Designing a minibinder against a Bacteroides leucine-rich repeat protein

A strand at the edge of a protein offers backbone groups that need hydrogen-bond partners, and the nonpolar side chains around it offer surface to shield from water. A binder has to satisfy both chemistries at once. That is the problem at this site on a leucine-rich repeat domain-containing protein from Bacteroides, where a short strand lies between loops.

The target sequence is: MTGCKYQNCSGLTSIVIGNGIKRLPTYVFGGCTSLSSIIIPANVETIETKAFKDCSALKEIHVKNPLPPTVYDAFSTYSHVVLYVPIGSKEAYQNHSIWGKFSTIIEE

The starting 69-residue minibinder is: PERTLSARDLVRIYERLLRRGRIKGDMEMVLNPDGTITLRFTSDASIEDFRRFFAAKSPEELRAILEEA

Computed backbone of the complex, before any changes:
């Protein structure tokens, strides 16, 4: 897979995902190298393959669904990113095969 | 030869696609005063338009949109 073909959104620093969105499609935010933070609203149920590939500046992900969304191989790194999850949901995210790869999971 | 598209290039592509009716106005791309971009999606259709016209395209394909008559 050649994620480099779908990047070049270097000026893109802010993405607002509306509450009506249920799915983040394959590669949709691939190469957003200036995106530092994103809010994934509660209605997002699926995050497709490499949706956040090469989001190398990403430091915070705020997921609003208390139940972990279905996620495929969507992220390039897990060790530099703080995953913020709803109060009471930390164990569900920690036990998830992909969401649990984030080294820092904090309830908010 | 550019390896990346500038923020202005992305906004120009968005404006051209909107003007030509290729995307609807339920995706909003705004050039901020500091030269960065805020991208806002209100529907699954709008995020799919972004994927289709921006995320799924190579830099060469995106530049071709700027050069269309």
């Amino acid at each position: 897979m050649t994620g480099c073909k779908y990047q070049n959104c270097s000026g893109l620093t802010s993405i607002v995902i509306g509450n009506g969105i249920k799915r983040l499609p394959t590669y949709v935010f691939g190469g957003c190298t200036s995106l530092s933070s994103i809010i994934i609203p509660a209605n997002v149920e699926t995050i497709e393959t490499k949706a956040f590939k090469d989001c190398s500046a990403l430091k915070e992900i705020h997921v609003k669904n208390p139940l972990p969304p279905t996620v495929y191989d969507a992220f390039s790194t897990y060790s530099h990113v703080v995953l913020y999850v709803p109060i009471g949901s930390k164990e569900a995210y920690q036990n998830h095969s992909i969401w649990g790869k984030f080294s820092t999971i904090i309830e908010e | 030869p550019e390896r990346t598209l500038s923020a202005r290039d992305l906004v120009r592509i968005y404006e051209r696609l909107l003007r030509r009716g290729r995307i609807k106005g339920d995706m909003e791309m705004v050039l901020n005063p500091d030269g960065t971009i805020t991208l806002r999606f209100t529907s699954d259709a709008s995020i799919e338009d972004f994927r289709r016209f921006f995320a799924a395209k190579s830099p060469e394909e995106l530049r071709a949109i700027l050069e269309e008559a």

Every structure and outcome here comes from computer modelling, and none from a laboratory measurement.

The binder's second strand pairs with the target around Ser14 to Val16, and its second helix lies across target Ile21, Pro25, Val28 and Phe29. All mutations are in the binder. Each mutant is built on the running best and compared with it, beginning with the starting design.

The first mutant combines T4I and L39E. Thr4, in a loop, rests against target Asn8, while Leu39, in the pairing strand, touches target Leu12 and makes backbone hydrogen bonds to target Ser14 and Val16. The pair is predicted to weaken binding greatly, and no reliable complex emerges. Burying a charge beside a leucine is a plausible cause, though T4I may contribute.

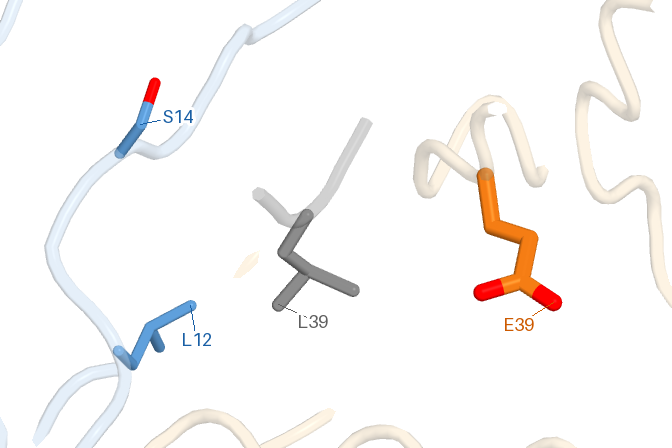
L39E near target Leu12 and Ser14, with the mutant laid onto the earlier pose, the old side chain gray, the new one orange and target residues blue. Throughout, dashed lines are the polar contacts of just the one model drawn; the text counts only contacts that most of the models share.

I47V and R51A shorten two side chains on the second helix. Ile47 meets target Ile21, Pro25 and Phe29, and Arg51 meets target Pro25 and Val28. Both are predicted to be tolerated, but without a gain they are not kept. Valine loses only Phe29, and alanine retains arginine's partners, suggesting that the charged tip is dispensable here.

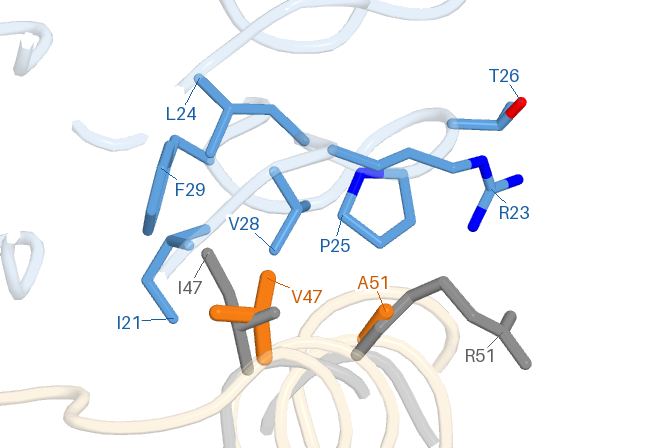
I47V and R51A beside target Ile21, Pro25, Val28 and Phe29.

Next come N32Y and F50Y. Asn32 only grazes target Thr13, whereas Phe50 sits against target Val28 and Phe29. This mutant ranks worse. Tyr32 finds no steady partner, and Tyr50 keeps the same neighbors. The contacts do not explain the loss, although a hydroxyl may be costly in such nonpolar surroundings.

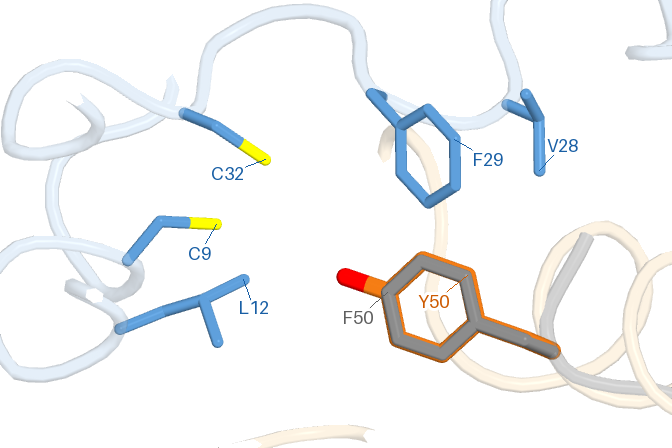
F50Y among target Cys9, Leu12, Val28, Phe29 and Cys32.

F41Y is tried with K57I. Phe41 nestles against target Ile15 and Phe29, its backbone bonding to target Val16 and Gly18, while Lys57 brushes target Tyr6. The changes are predicted to be severely damaging, leaving no trustworthy pose. Phe41 is more deeply engaged, so a poorly accommodated hydroxyl is the likelier, though unproven, cause.

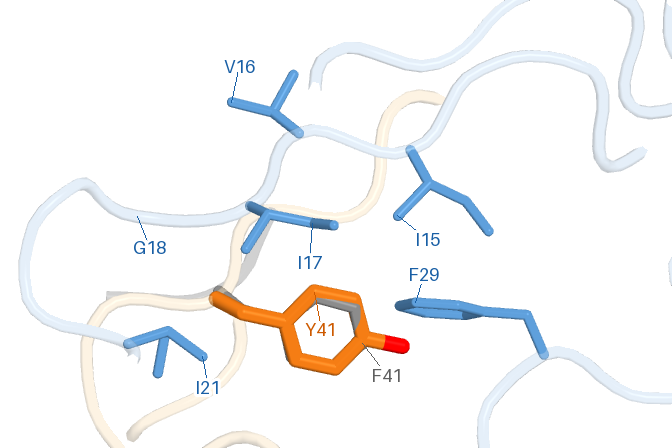
F41Y near target Ile15, Val16, Gly18, Ile21 and Phe29.

T42S removes a methyl group from a loop residue that hardly reaches target Ile21. It is predicted to strengthen binding and becomes the running best. Serine is just as peripheral, but binder Pro59 gains target Asn8 and binder Arg51 loses target Pro25. Nothing local explains the benefit, which may be indirect.

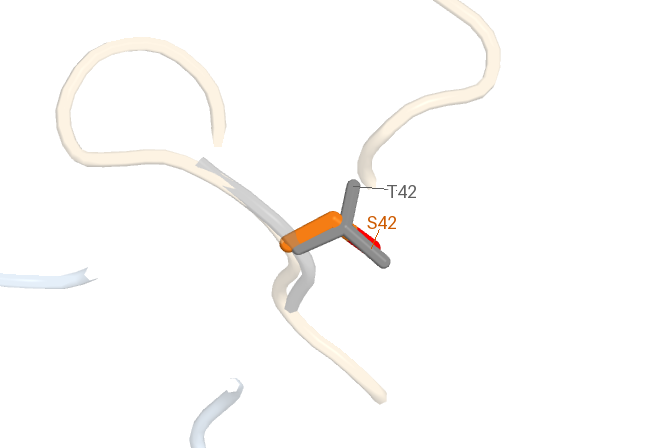
T42S, with no target residue close enough to be drawn.

L39V and A55V follow. Leu39 still touches target Leu12 from the paired strand, and Ala55 skims target Lys5, Tyr6, Tyr27 and Val28. Together they are predicted to boost binding, and both are carried forward. Val39 keeps Leu12 and the backbone bonds and adds target Ile15, while Val55 reaches Tyr27. Elsewhere, binder Phe50 gains target Cys9, Phe54 makes a backbone hydrogen bond to target Asn8, and Ser58 meets target Tyr6, although Pro59 releases Asn8. Valine suits strands and may let the surfaces settle closer, but the credit belongs to the pair.

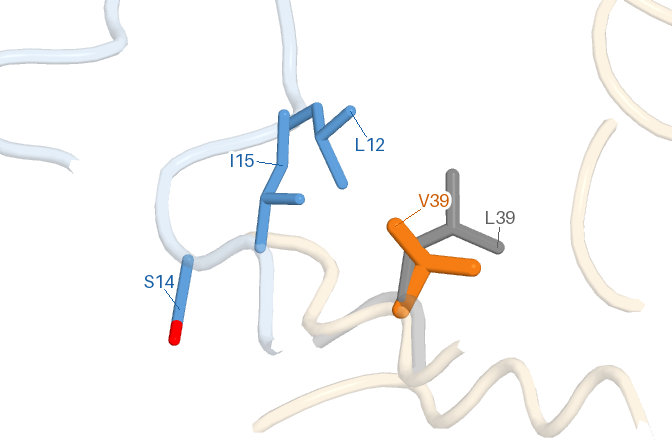
L39V beside target Leu12, Ser14 and Ile15.

R51Y and L62D replace Arg51, which contacts target Val28, and Leu62, which leans on target Asn8 from the third helix. The result ranks far worse. Tyr51 keeps Val28, but Asp62 leaves Asn8 and the whole pose shifts. Binder Phe54 and Lys57 lose their backbone bonds to Asn8, and Phe50 loses target Cys9. Leucine may help hold this target loop in a way that a short, charged side chain cannot.

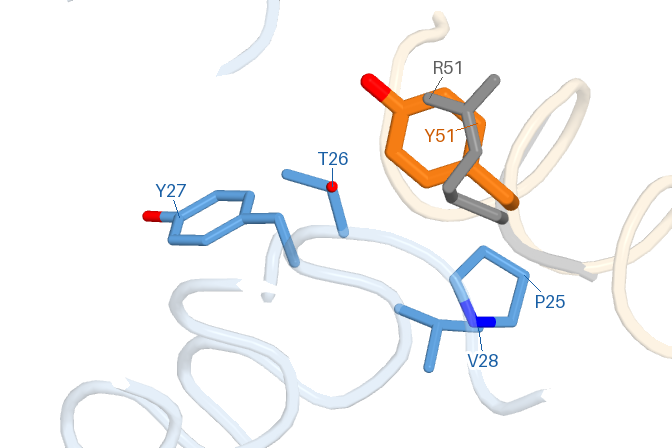
R51Y near target Pro25, Thr26, Tyr27 and Val28.

R40F and L62F put rings in place of Arg40, beside target Val16, and Leu62, beside target Asn8. They are predicted to diminish binding sharply. Phe40 retains Val16, while Phe62 moves to target Tyr6. Binder Phe54 and Phe50 again lose target Asn8 and Cys9, and Ile37 loses its backbone bond to target Ser14. The repetition suggests that the fit at position 62 matters, without clearing R40F.

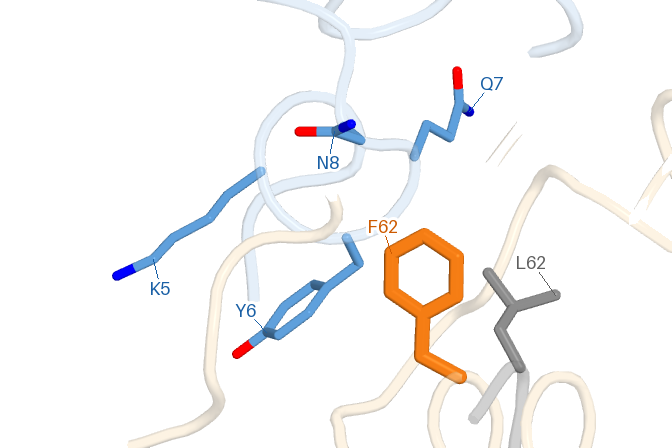
L62F beside target Lys5, Tyr6, Gln7 and Asn8.

R40K and E48D both preserve charge. Arg40 lies against target Val16, and Glu48 lightly touches target Arg23 and Pro25. Predicted binding is essentially unchanged, and the running best stays. The contacts persist, as one might expect from such similar side chains.

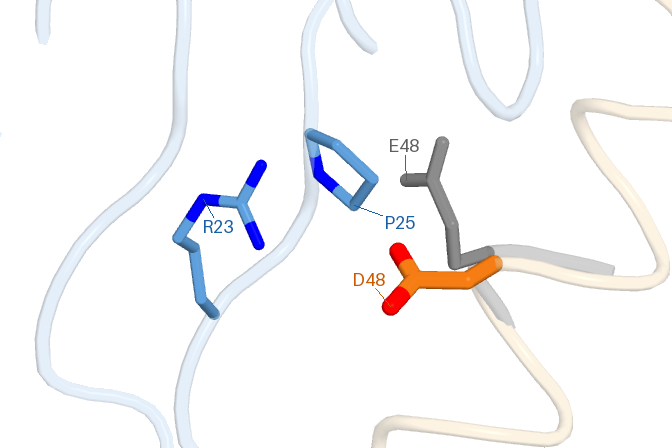
E48D near target Arg23 and Pro25.

I37A is paired with K57R. Ile37 touches target Leu12 and makes backbone bonds to target Gly11, Thr13 and Ser14, while Lys57 has a backbone bond with target Asn8. The combination is predicted to be advantageous and becomes the running best. Arg57 keeps its bond. Ala37 gives up Leu12 and Ser14, yet binder Leu5, Ala7 and Leu10 now reach target Asn8, Gly11 and Leu12, respectively. Removing bulk may let the first helix approach, though K57R could share the credit.

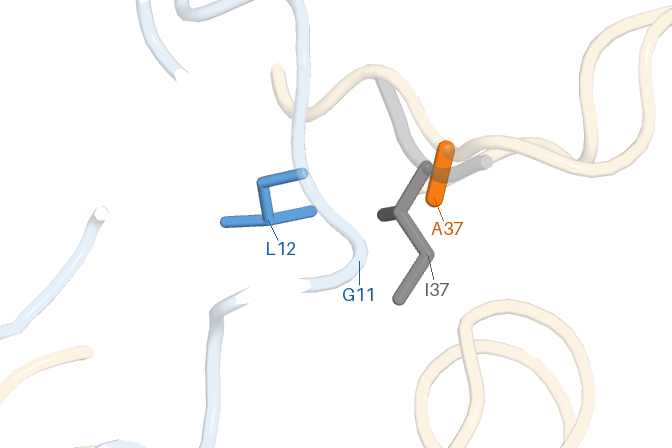
I37A beside target Gly11 and Leu12.

I13V trims a helix residue with no lasting target contact, and T36S trims one that touches and hydrogen-bonds to target Thr13. The mutant ranks about level and is not adopted. Serine preserves both interactions, so the methyl group seems unnecessary. A new backbone bond between binder Arg3 and target Gln7 brings no evident benefit.

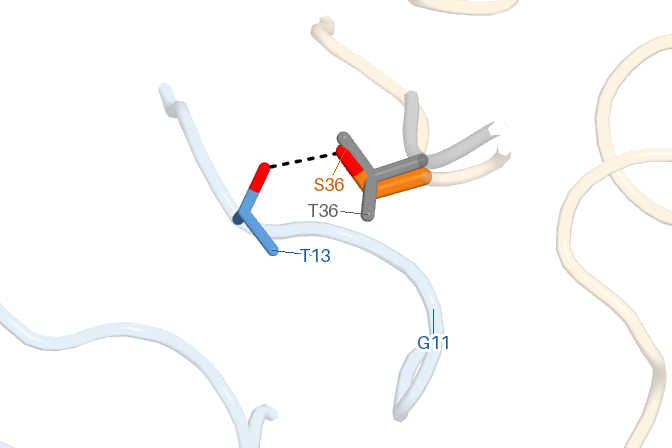
T36S near target Gly11 and Thr13.

F41W and F50L alter two aromatic residues. Phe41 contacts target Ile15 and Phe29, and Phe50 now spans target Cys9, Leu12, Val28 and Phe29. Binding is predicted to weaken drastically, and the model cannot place the binder with confidence. Tryptophan may crowd its site, leucine may underfill its own, or both.

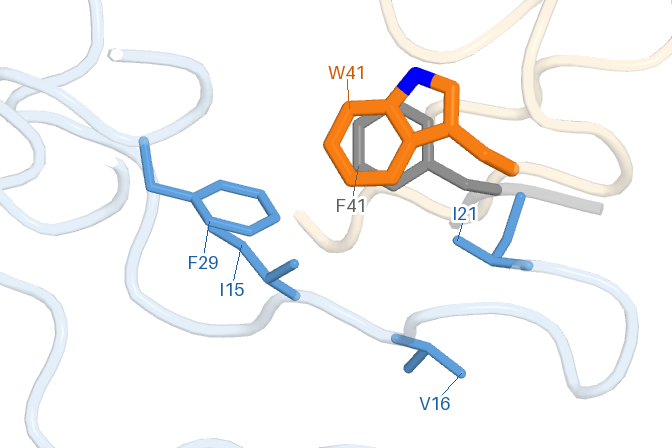
F41W among target Ile15, Val16, Ile21 and Phe29.

I47F and F50V move a ring along the helix. Ile47 touches target Ile21 and Pro25, and Phe50 covers the patch just described. The exchange ranks far worse. Phe47 spreads onto target Leu24, Val28 and Phe29, but Val50 loses steady contact, and binder Leu10, Arg51 and Phe54 lose target Leu12, Val28 and Asn8, respectively. A ring at 47 apparently cannot replace one at 50.

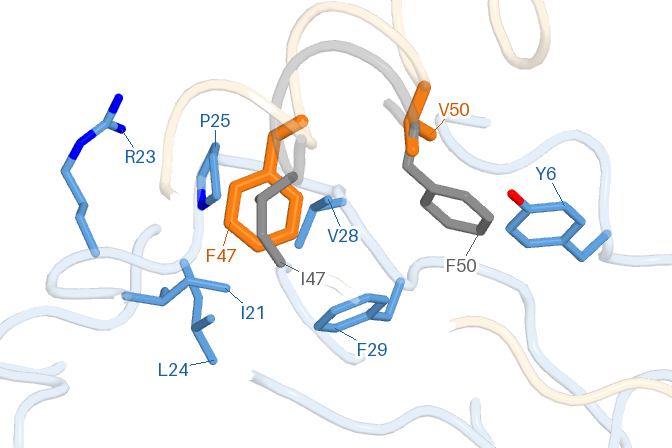
I47F and F50V near target Tyr6, Ile21, Leu24, Pro25, Val28 and Phe29.

A56G removes the methyl group that rests on target Met1. It is predicted to be tolerated, without displacing the running best. Glycine has no steady contact, so this touch at the target's terminus probably contributes little.

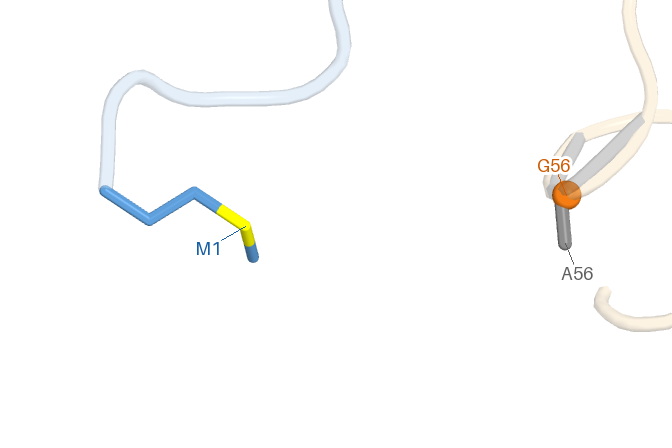
A56G beside target Met1.

A37L and V55L enlarge Ala37, whose backbone bonds to target Gly11 and Thr13, and Val55, now only grazing target Cys4, Tyr6, Asn8, Tyr27 and Val28. A large loss of binding is predicted. Leu55 settles on Val28 and Leu37 recovers target Leu12 and Ser14, but binder Leu5, Ala7 and Leu10 lose the contacts that appeared with Ala37. This reversal supports the idea that bulk at 37 holds the first helix away, although V55L is not excluded.

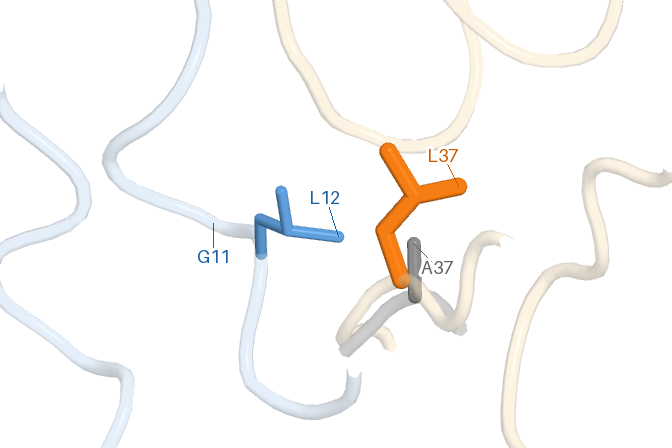
A37L beside target Gly11 and Leu12.

R51S and L62I change Arg51, here against target Pro25 and Val28, and Leu62, against target Asn8. This mutant ranks worse. Ser51 makes only glancing contact, and although Ile62 keeps Asn8, binder Leu5 loses it. Since alanine at 51 was tolerated earlier, lost nonpolar contact or altered branching at 62 seems a likelier cause than lost charge.

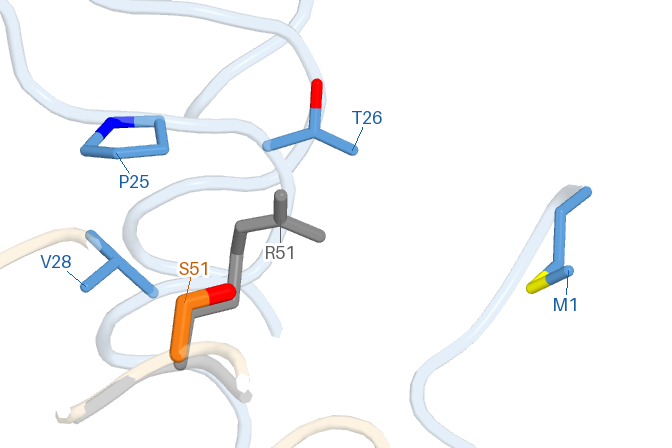
R51S near target Met1, Pro25, Thr26 and Val28.

A7V and E48A act on Ala7, which faces target Gly11, and Glu48, which now rests on target Pro25. They are predicted to be very damaging. Val7 still meets Gly11, Ala48 loses steady contact, and binder Leu5 leaves target Asn8. Valine may crowd the close approach to glycine, or the missing glutamate may matter; this pair cannot distinguish the two.

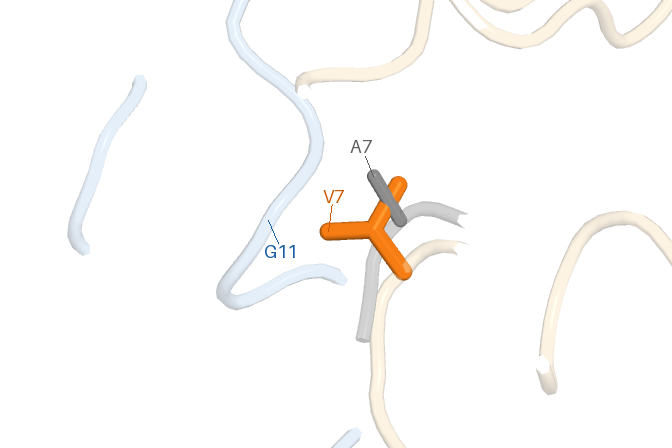
A7V beside target Gly11.

The best design overall carries I37A, L39V, T42S, A55V and K57R. It ranks far better than the start, with a confidently predicted interface.

Its sequence is: PERTLSARDLVRIYERLLRRGRIKGDMEMVLNPDGTATVRFSSDASIEDFRRFFVARSPEELRAILEEA

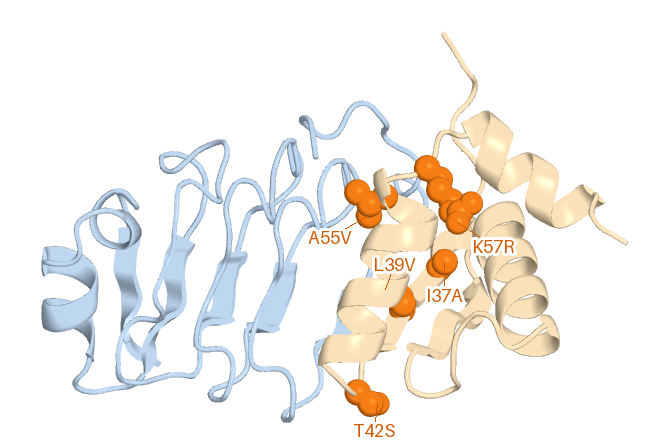
The final complex, with the target pale blue, the binder pale orange and side chains that differ from the start as orange spheres.

The predictions favor a binder that pairs its strand with the target from Gly11 to Gly18 and covers the neighboring nonpolar surface closely. On that strand they favor a hydroxyl at 36 for target Thr13, alanine at 37, valine at 39 for target Leu12 and Ile15, and arginine or lysine at 40, with serine just beyond at 42. Phenylalanines at 41 and 50 appear central, both meeting target Phe29, supported by a modest aliphatic residue at 47. Alanine at 7 and leucines at 5, 10 and 62 fit the target loop from Asn8 to Leu12, helped by backbone bonds from positions 54 and 57. Position 56 is forgiving, and 51 need not be charged.

The predictions disfavor charge at 39, substitutes for either phenylalanine or for Leu62, and added bulk at 37 or possibly 7. Most of these lessons rest on paired mutations, so they hold more firmly as a pattern than for any single position.